The surface that the binder covered on the target, a tetratricopeptide repeat protein from Streptomyces, was mostly helical and largely nonpolar, with acidic residues at its edges. The starting design was a 64-residue minibinder with two helices. All structures and changes in binding described here were computed, and none was measured in the laboratory.

Target sequence: MLPEAMRMEVEVALRAVRTAQERLFGVYDPDFLDSSYGLQLVLANLGRRQESITLLRDTVAGRRSALGPEHPLTLRARASLLEALPAAEVATEEGGALLSLPAECDRLLGPDHTVAIGAAHNHAWALYLLGASRRPTRKFDGSPTRMCGASAPSTRSCWQPGNSSPGPGRRSATPIWGSG

Starting binder sequence: DKFIIGQIIFVLKNAPAAIERIEDAIKKSEPNSEEDEELIEELEELRSEIEELLEELEEEEEEE

Modelled complex:
Amino acid sequence: MLPEAMRMEVEVALRAVRTAQERLFGVYDPDFLDSSYGLQLVLANLGRRQESITLLRDTVAGRRSALGPEHPLTLRARASLLEALPAAEVATEEGGALLSLPAECDRLLGPDHTVAIGAAHNHAWALYLLGASRRPTRKFDGSPTRMCGASAPSTRSCWQPGNSSPGPGRRSATPIWGSG
Amino acid sequence: DKFIIGQIIFVLKNAPAAIERIEDAIKKSEPNSEEDEELIEELEELRSEIEELLEELEEEEEEE
Repeated sequence: MLPEAMRMEVEVALRAVRTAQERLFGVYDPDFLDSSYGLQLVLANLGRRQESITLLRDTVAGRRSALGPEHPLTLRARASLLEALPAAEVATEEGGALLSLPAECDRLLGPDHTVAIGAAHNHAWALYLLGASRRPTRKFDGSPTRMCGASAPSTRSCWQPGNSSPGPGRRSATPIWGSG
Repeated sequence: DKFIIGQIIFVLKNAPAAIERIEDAIKKSEPNSEEDEELIEELEELRSEIEELLEELEEEEEEE
């Protein structure tokens, strides 16, 4: 468990780097946006959720403009935002737009891409947390296992051909933007 | 739920290179002003702090 003081030092450091990047390169610079993403992670970890959400919104907007709406980094930020939003905000227009994210990630990156897998998990949790009145309690034409959480496509399919290396991909093979 | 220390480490690992890029931009764009020199000094201190933080974070990750 990281001490709170150390996490606050990380916040201070990322904020300083981010400020310098903004001054020198502007808010659309990829490094600035990476620092913004990292800063929101630390803020969320410190329990400063609303600050994290605000920064995530800025990150999504900036990455969309700089890299495009279909870029993997843009999609990752949108997935993180969907996870961070309270259930009430998921029902709003912003959250509603994010609910299409798994289909977008599957189409653009393939269903085995780590971002696509994470988006599907976050989306399923968001629907569950909304108390989805659309739970499959109807007459079953298939399996009700989707109501039980991680009954989505096989987790074995999270393997990527280009990610068969035992190296750096191991830690990022699981959705790391899950709630913590 | 899941602790996100690995993601924080990943972002911090890129920060030293980002600092170097900032410093290079400052050195290229204008003759060094007093303000620019102070910024470079602050960035070098920050780089040192980030490297120490990375060592501590990686030790925590190794311990569990």

The binder's first helix laid I8, V11, L12 and I19 along target V10, L14, V17, G38 and V42. Further along, binder I22, A25 and I26 covered target L24 and F25, and binder R21 formed salt bridges with target D29 and D31. The second helix ran along the target from V17 to L2. This design was the first template, the best design so far, on which swaps were made.

## Variant 1: G6->Q and E56->D

On this prediction, G6->Q with E56->D would leave binding about the same, so the template was retained. Binder G6 had no stable contact, and glutamine only grazed target P161 in a shifted pose. The shorter D56 still met target M6 and no longer sat close to the like charge of target E9, but the pair brought no net gain.

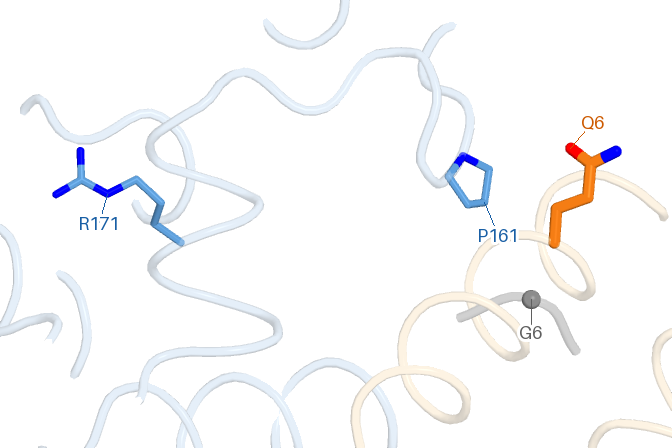
G6->Q near target P161 and R171, with the old side chain in gray, the new one in orange and target residues in blue. The close-ups each come from a single predicted structure, whose polar contacts are dashed; the text counts only contacts that most of the models share.

## Variant 2: K2->L and Q7->Y

The variant with K2->L and Q7->Y was predicted to bind less strongly and was dropped. Binder position 2 made no lasting contact with either side chain. Tyrosine at position 7 kept the glutamine's contact with target L41 and added target Y37, so the contacts did not explain the loss.

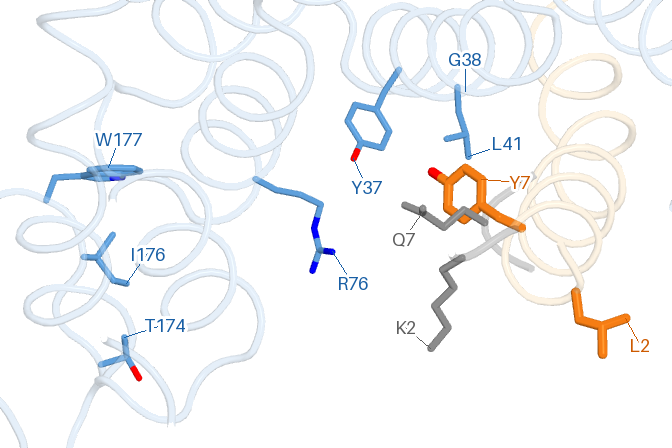
Q7->Y and K2->L, with target residues including Y37, G38 and L41.

## Variant 3: F3->Y and E56->Q

For predicted binding, F3->Y with E56->Q was inconsequential, and the template stood. Neither ring at binder position 3 settled against the target. The pose shifted, and Q56 stayed on target M6 while removing the negative charge near target E9. As with aspartate, this suggested that the repulsion there cost little.

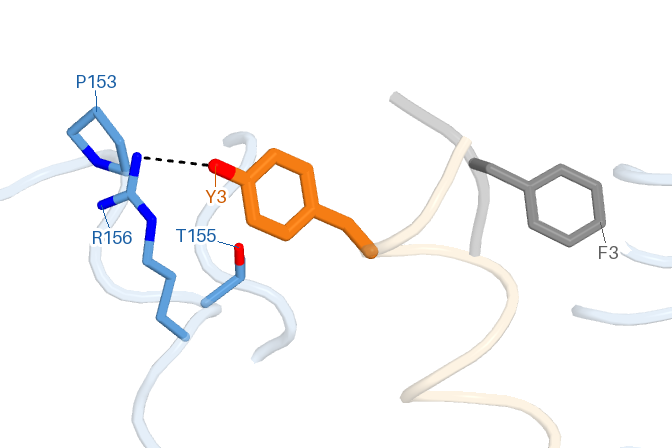
F3->Y near target P153, T155 and R156, with the old binder laid onto the new pose.

## Variant 4: F3->K and A18->L

With F3->K and A18->L, the modelled binder engaged the target less strongly than the template did, and neither swap was kept. Binder position 3 remained free. A18 had only brushed target Q21 and D31, whereas leucine pressed against target V17 and D31, and the pose moved. A bulky nonpolar group beside the aspartate that paired with binder R21 may have been unfavorable, although this swap was not tested alone.

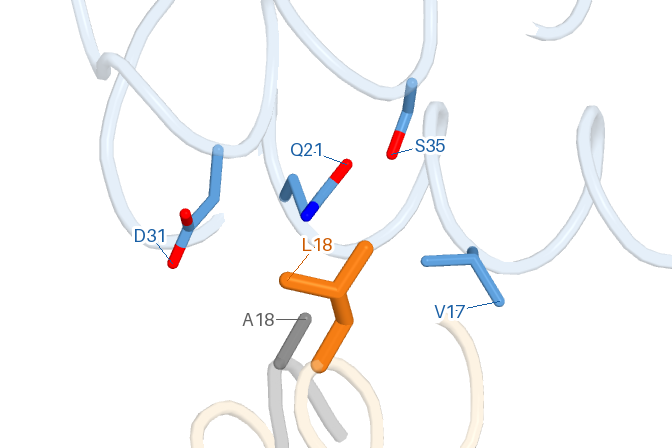
A18->L among target V17, Q21, D31 and S35.

## Variant 5: D1->S and I4->V

Compared with the template, D1->S and I4->V produced tighter predicted binding, and this variant became the template. Serine removed an acidic side chain from the binder's N-terminus, where neither residue held the target. Valine, one carbon smaller than isoleucine, reduced the packing on target N45 to a light touch. Neither change clearly accounted for the gain.

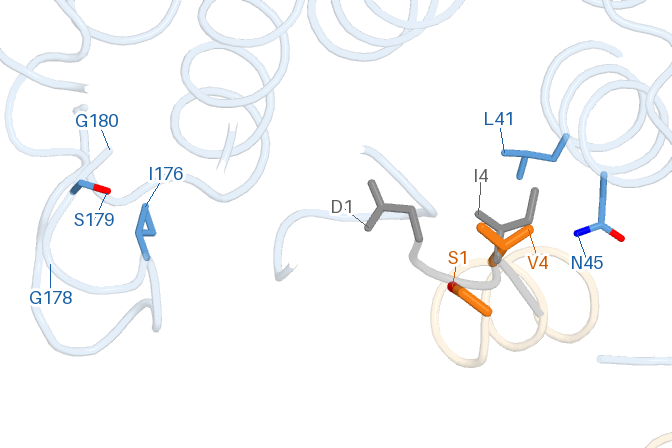
I4->V and D1->S, with target residues including L41, N45 and G178.

## Variant 6: R21->F and L46->V

R21->F with L46->V was predicted to make binding weaker, and the pair was discarded. Phenylalanine preserved the arginine's packing on target F25 but could not replace its salt bridges to target D29 and D31. V46 retained target A13 but lost A16 and V17. In the altered pose, binder L39 and L43 reached target A20, apparently without making up for these losses.

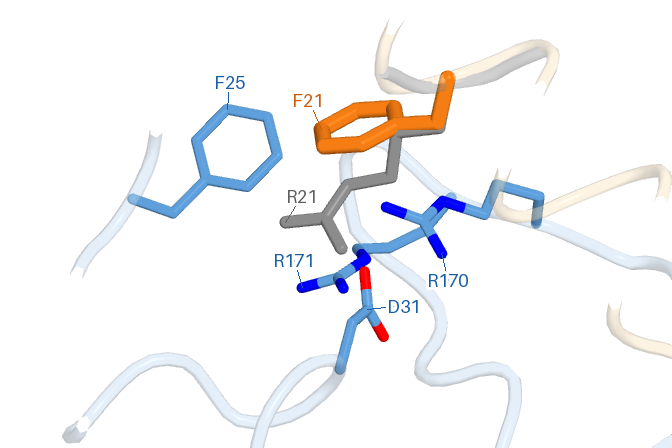
R21->F near target F25, D31, R170 and R171, with the old binder superposed on the new pose.

## Variant 7: V4->A and R21->Y

The V4->A and R21->Y variant was expected to bind far less strongly and was not kept. In the template, V4 had lightly touched target N45, and R21 had engaged target F25, D29 and D31. The variant could not be placed reliably, so its contacts were unknown. Loss of the positive charge was a plausible cause.

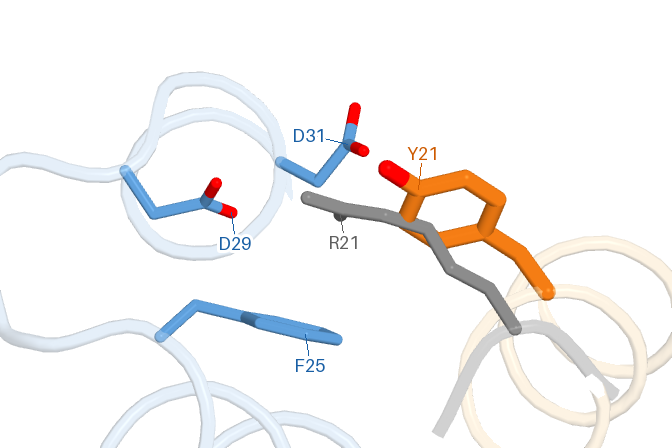
R21->Y with target F25, D29 and D31.

## Variant 8: R21->L and E60->F

For computed binding, R21->L with E60->F was very harmful, leaving the template unchanged. L21 formed no salt bridge and only skimmed target F25 and D31. Binder position 60 moved from target P3 and M6 to target L2 and P3. Another loss with an uncharged residue at position 21 pointed to the arginine's importance, though a second swap had accompanied each replacement.

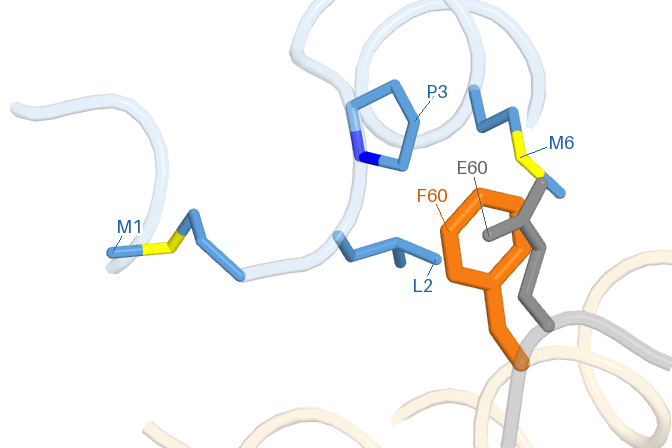
E60->F beside target M1, L2, P3 and M6, with the old binder laid onto the new pose.

## Variant 9: Q7->F and L12->K

With Q7->F and L12->K, the binder was predicted to engage the target far less strongly than the template did, and both swaps were rejected. L12 had rested on target V10, but lysine found no stable partner, plausibly because its charge suited that nonpolar patch poorly. The pose rearranged: binder position 7 moved from target L41 to target L2 and V10, binder F3 took over target L41, and binder I8 lost target V42.

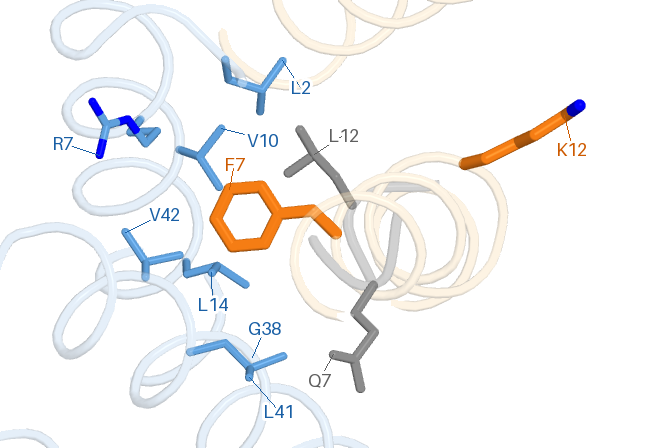
Q7->F and L12->K, with target residues including L2, V10, L14 and L41.

## Variant 10: F3->R and E49->R

Relative to the template, F3->R and E49->R gave tighter modelled binding, and both were carried forward. R3 lightly touched target W177 and G178, where phenylalanine had made no lasting contact. Binder position 49 had no stable partner before or after, and binder L46 lost target A16 and V17. The contacts thus explained little, although a less negative binder may have better suited the acidic residues around the site.

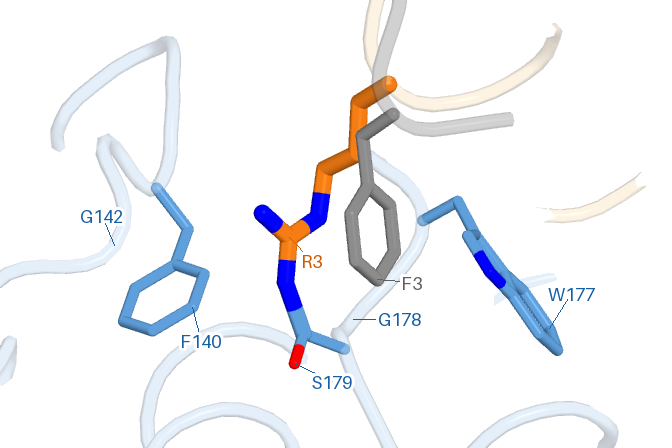
F3->R, with target residues including W177, G178 and S179.

## Variant 11: A25->R and L53->Y

On this prediction, A25->R with L53->Y would make binding much weaker, so neither was adopted. R25 kept the alanine's contact with target F25 and formed salt bridges to target D29 and D31. The larger Y53 stayed on target E9 but traded target V10 for M6. As the pose shifted, binder V11, L12 and R21 lost their packing on target G38, L14 and F25, respectively. The added salt bridges apparently could not offset this disturbance.

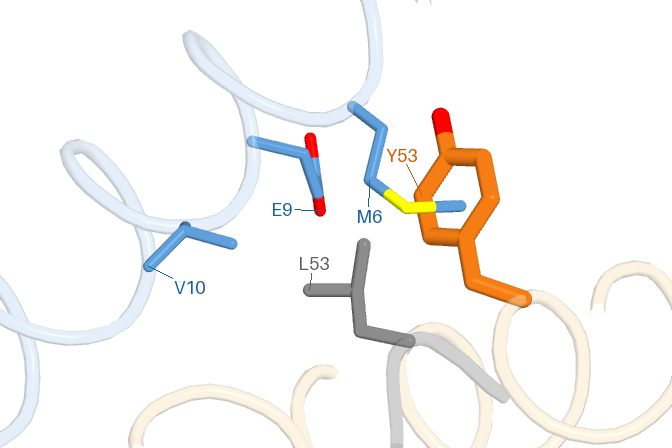
L53->Y beside target M6, E9 and V10.

## Variant 12: I8->F and A15->L

The I8->F and A15->L variant was predicted to bind more strongly and became the template. F8 kept the isoleucine's contacts with target V10 and V42 and extended to target L2, R7 and N45. L15 reached target L14 and V17, where alanine had no stable contact. Both larger side chains seemed to fill unused space over a mostly nonpolar surface. In the new pose, binder F10 settled on target Y37 and L41, while binder Q7 left L41.

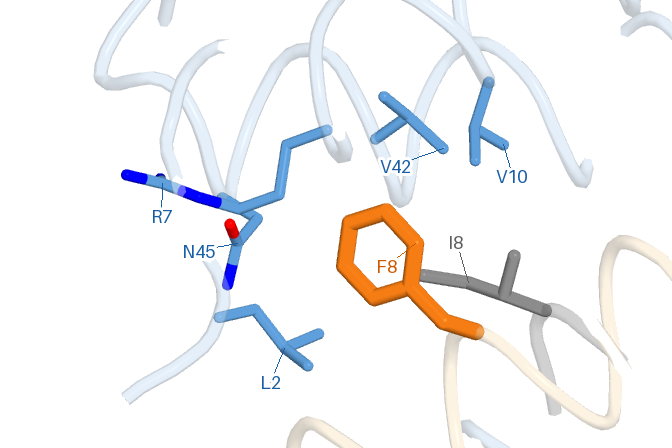
I8->F among target L2, R7, V10, V42 and N45.

## Variant 13: V11->T and E64->M

For modelled binding, V11->T with E64->M made little difference, and the template was kept. Threonine, similar to valine in shape, held target G38, L41 and V42 but lost L14, suggesting that a small branched residue could carry a hydroxyl here. Binder position 64 had no steady partner in either form.

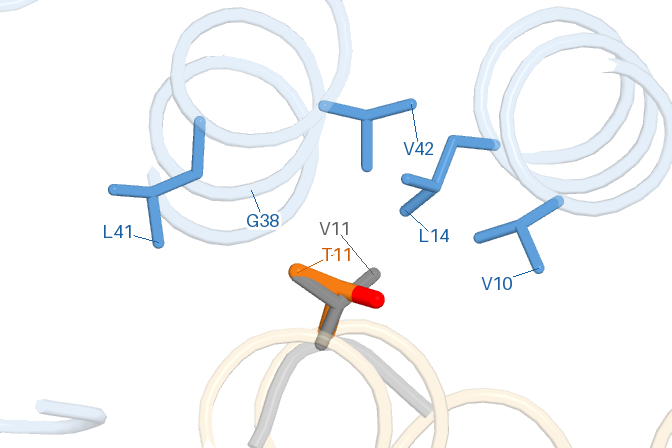
V11->T among target V10, L14, G38, L41 and V42.

## Variant 14: F8->V and L43->Y

With F8->V and L43->Y, the modelled binder engaged the target less strongly than the template did and was set aside. V8 retained target L2 and V10 but fell short of R7, V42 and N45. Y43 lay on target A20, whereas leucine had grazed target V17. The pose changed, and binder F10 lost target Y37 and L41. The result was consistent with a preference for a large side chain at position 8.

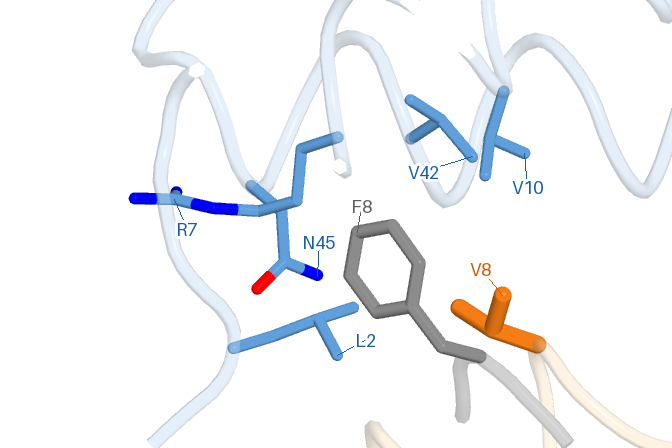
F8->V with target L2, R7, V10, V42 and N45.

## Variant 15: I26->M and E60->K

Compared with the template, I26->M and E60->K produced roughly equivalent predicted binding and were not carried forward. Methionine covered target L24 as isoleucine had, so either nonpolar chain appeared adequate. K60 reached target L2, where glutamate had made no lasting contact in this template, without evident benefit.

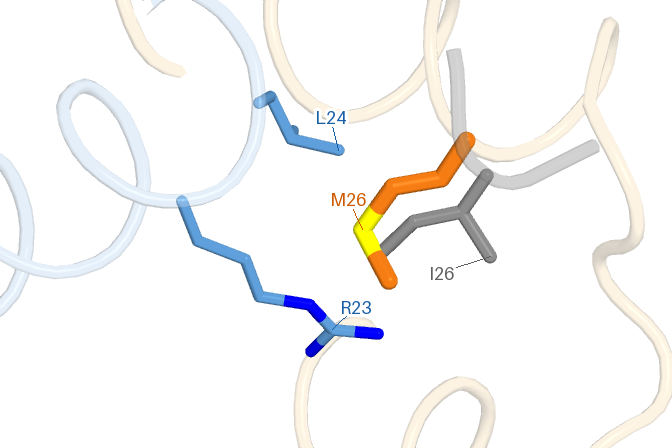
I26->M beside target R23 and L24.

## Variant 16: F10->I and E42->R

F10->I with E42->R was predicted to leave binding much the same, and the template stood. I10 gave up the ring's packing on target Y37, L41 and G178. E42 had brushed target A16, and arginine only brushed target V12 and A16. Either the ring contributed little, or new contacts from binder L53, E56 and L57 around target M6 and E9 compensated.

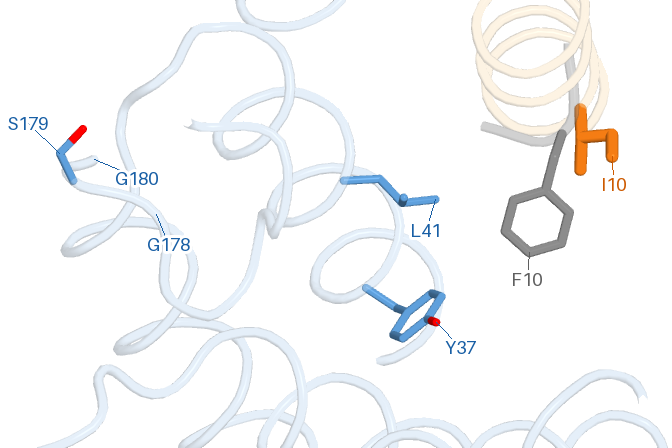
F10->I, with target residues including Y37, L41 and G178.

## Variant 17: F8->Y and E60->M

The F8->Y and E60->M variant was expected to bind about as strongly and did not replace the template. Y8 preserved the phenylalanine's contacts and added a hydrogen bond to target N45. M60 met target M6, which glutamate had not held in this template. The ring seemed to matter more than the hydroxyl, whose bond may only have repaid the cost of leaving water.

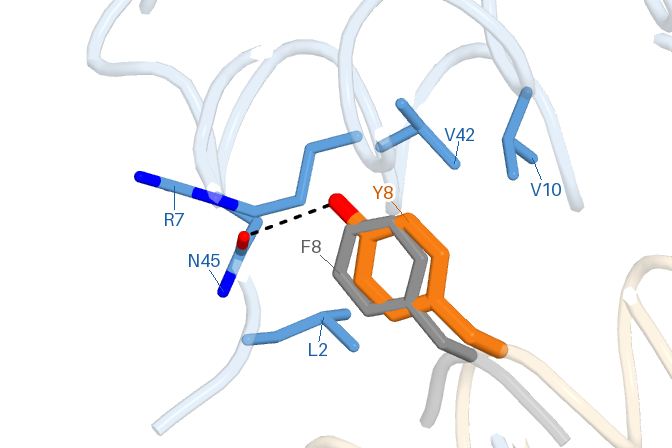
F8->Y among target L2, R7, V10, V42 and N45.

## Variant 18: L15->I and R21->W

For predicted binding, L15->I with R21->W was harmful, and the template was retained. Isoleucine, which branches closer to the backbone than leucine, kept target L14 but lost V17. Tryptophan lay against target F25 without the arginine's salt bridges to target D29 and D31. The pose also moved, taking binder F10 off target Y37 and L41. Either swap could have contributed.

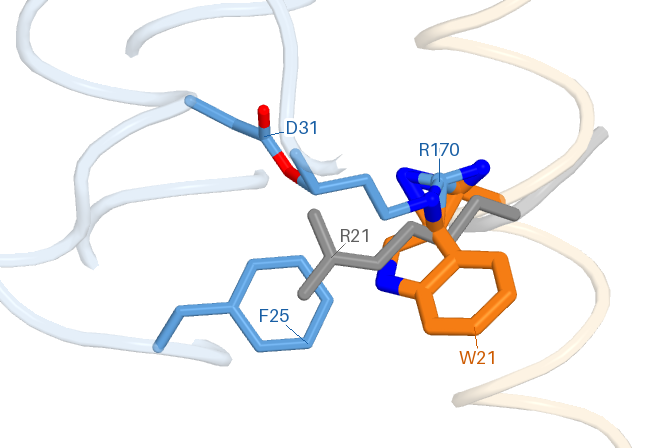
R21->W near target F25, D31 and R170, with the old binder superposed on the new pose.

## The best design and what the predictions favored

Variant 12 was the best design overall and was predicted to bind far more strongly than the start, with a confidently modelled interface. It carried D1->S, F3->R, I4->V, I8->F, A15->L and E49->R.

Final binder sequence: SKRVIGQFIFVLKNLPAAIERIEDAIKKSEPNSEEDEELIEELEELRSRIEELLEELEEEEEEE

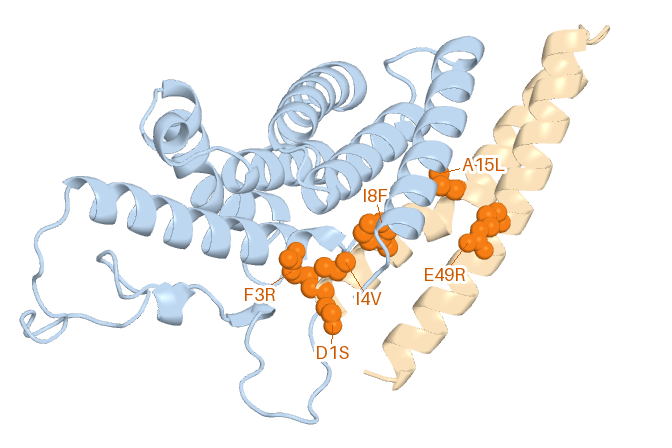
The final complex, with the target in pale blue, the binder in pale orange and side chains that differ from the start as orange spheres.

The predictions favored a nonpolar face on the binder's first helix, sized to the surface beneath it. This meant an aromatic ring at position 8 against target V10 and V42, a small branched residue at 11 over target G38, and leucines at 12 and 15 along target V10, L14 and V17. Binder I19, I22, A25 and I26 continued that face to target L24 and F25, with methionine tolerated at 26. On the second helix, binder L39, L46, L53 and L57 covered target A20, A13, M6 and L2.

At the edge, the predictions favored arginine at binder position 21, paired with target D29 and D31. In the final model, binder D36 and R49 also formed salt bridges with target R23 and E9, although their separate worth was untested.

Because swaps came in pairs, the features to avoid remained inferences. The most consistent was an uncharged residue at binder position 21, which always accompanied weaker predicted binding. The predictions also disfavored variants with a charge at 12, valine at 8 or 46, an aromatic ring at 7, or added bulk at 18, 25 or 53, even when those side chains made new contacts.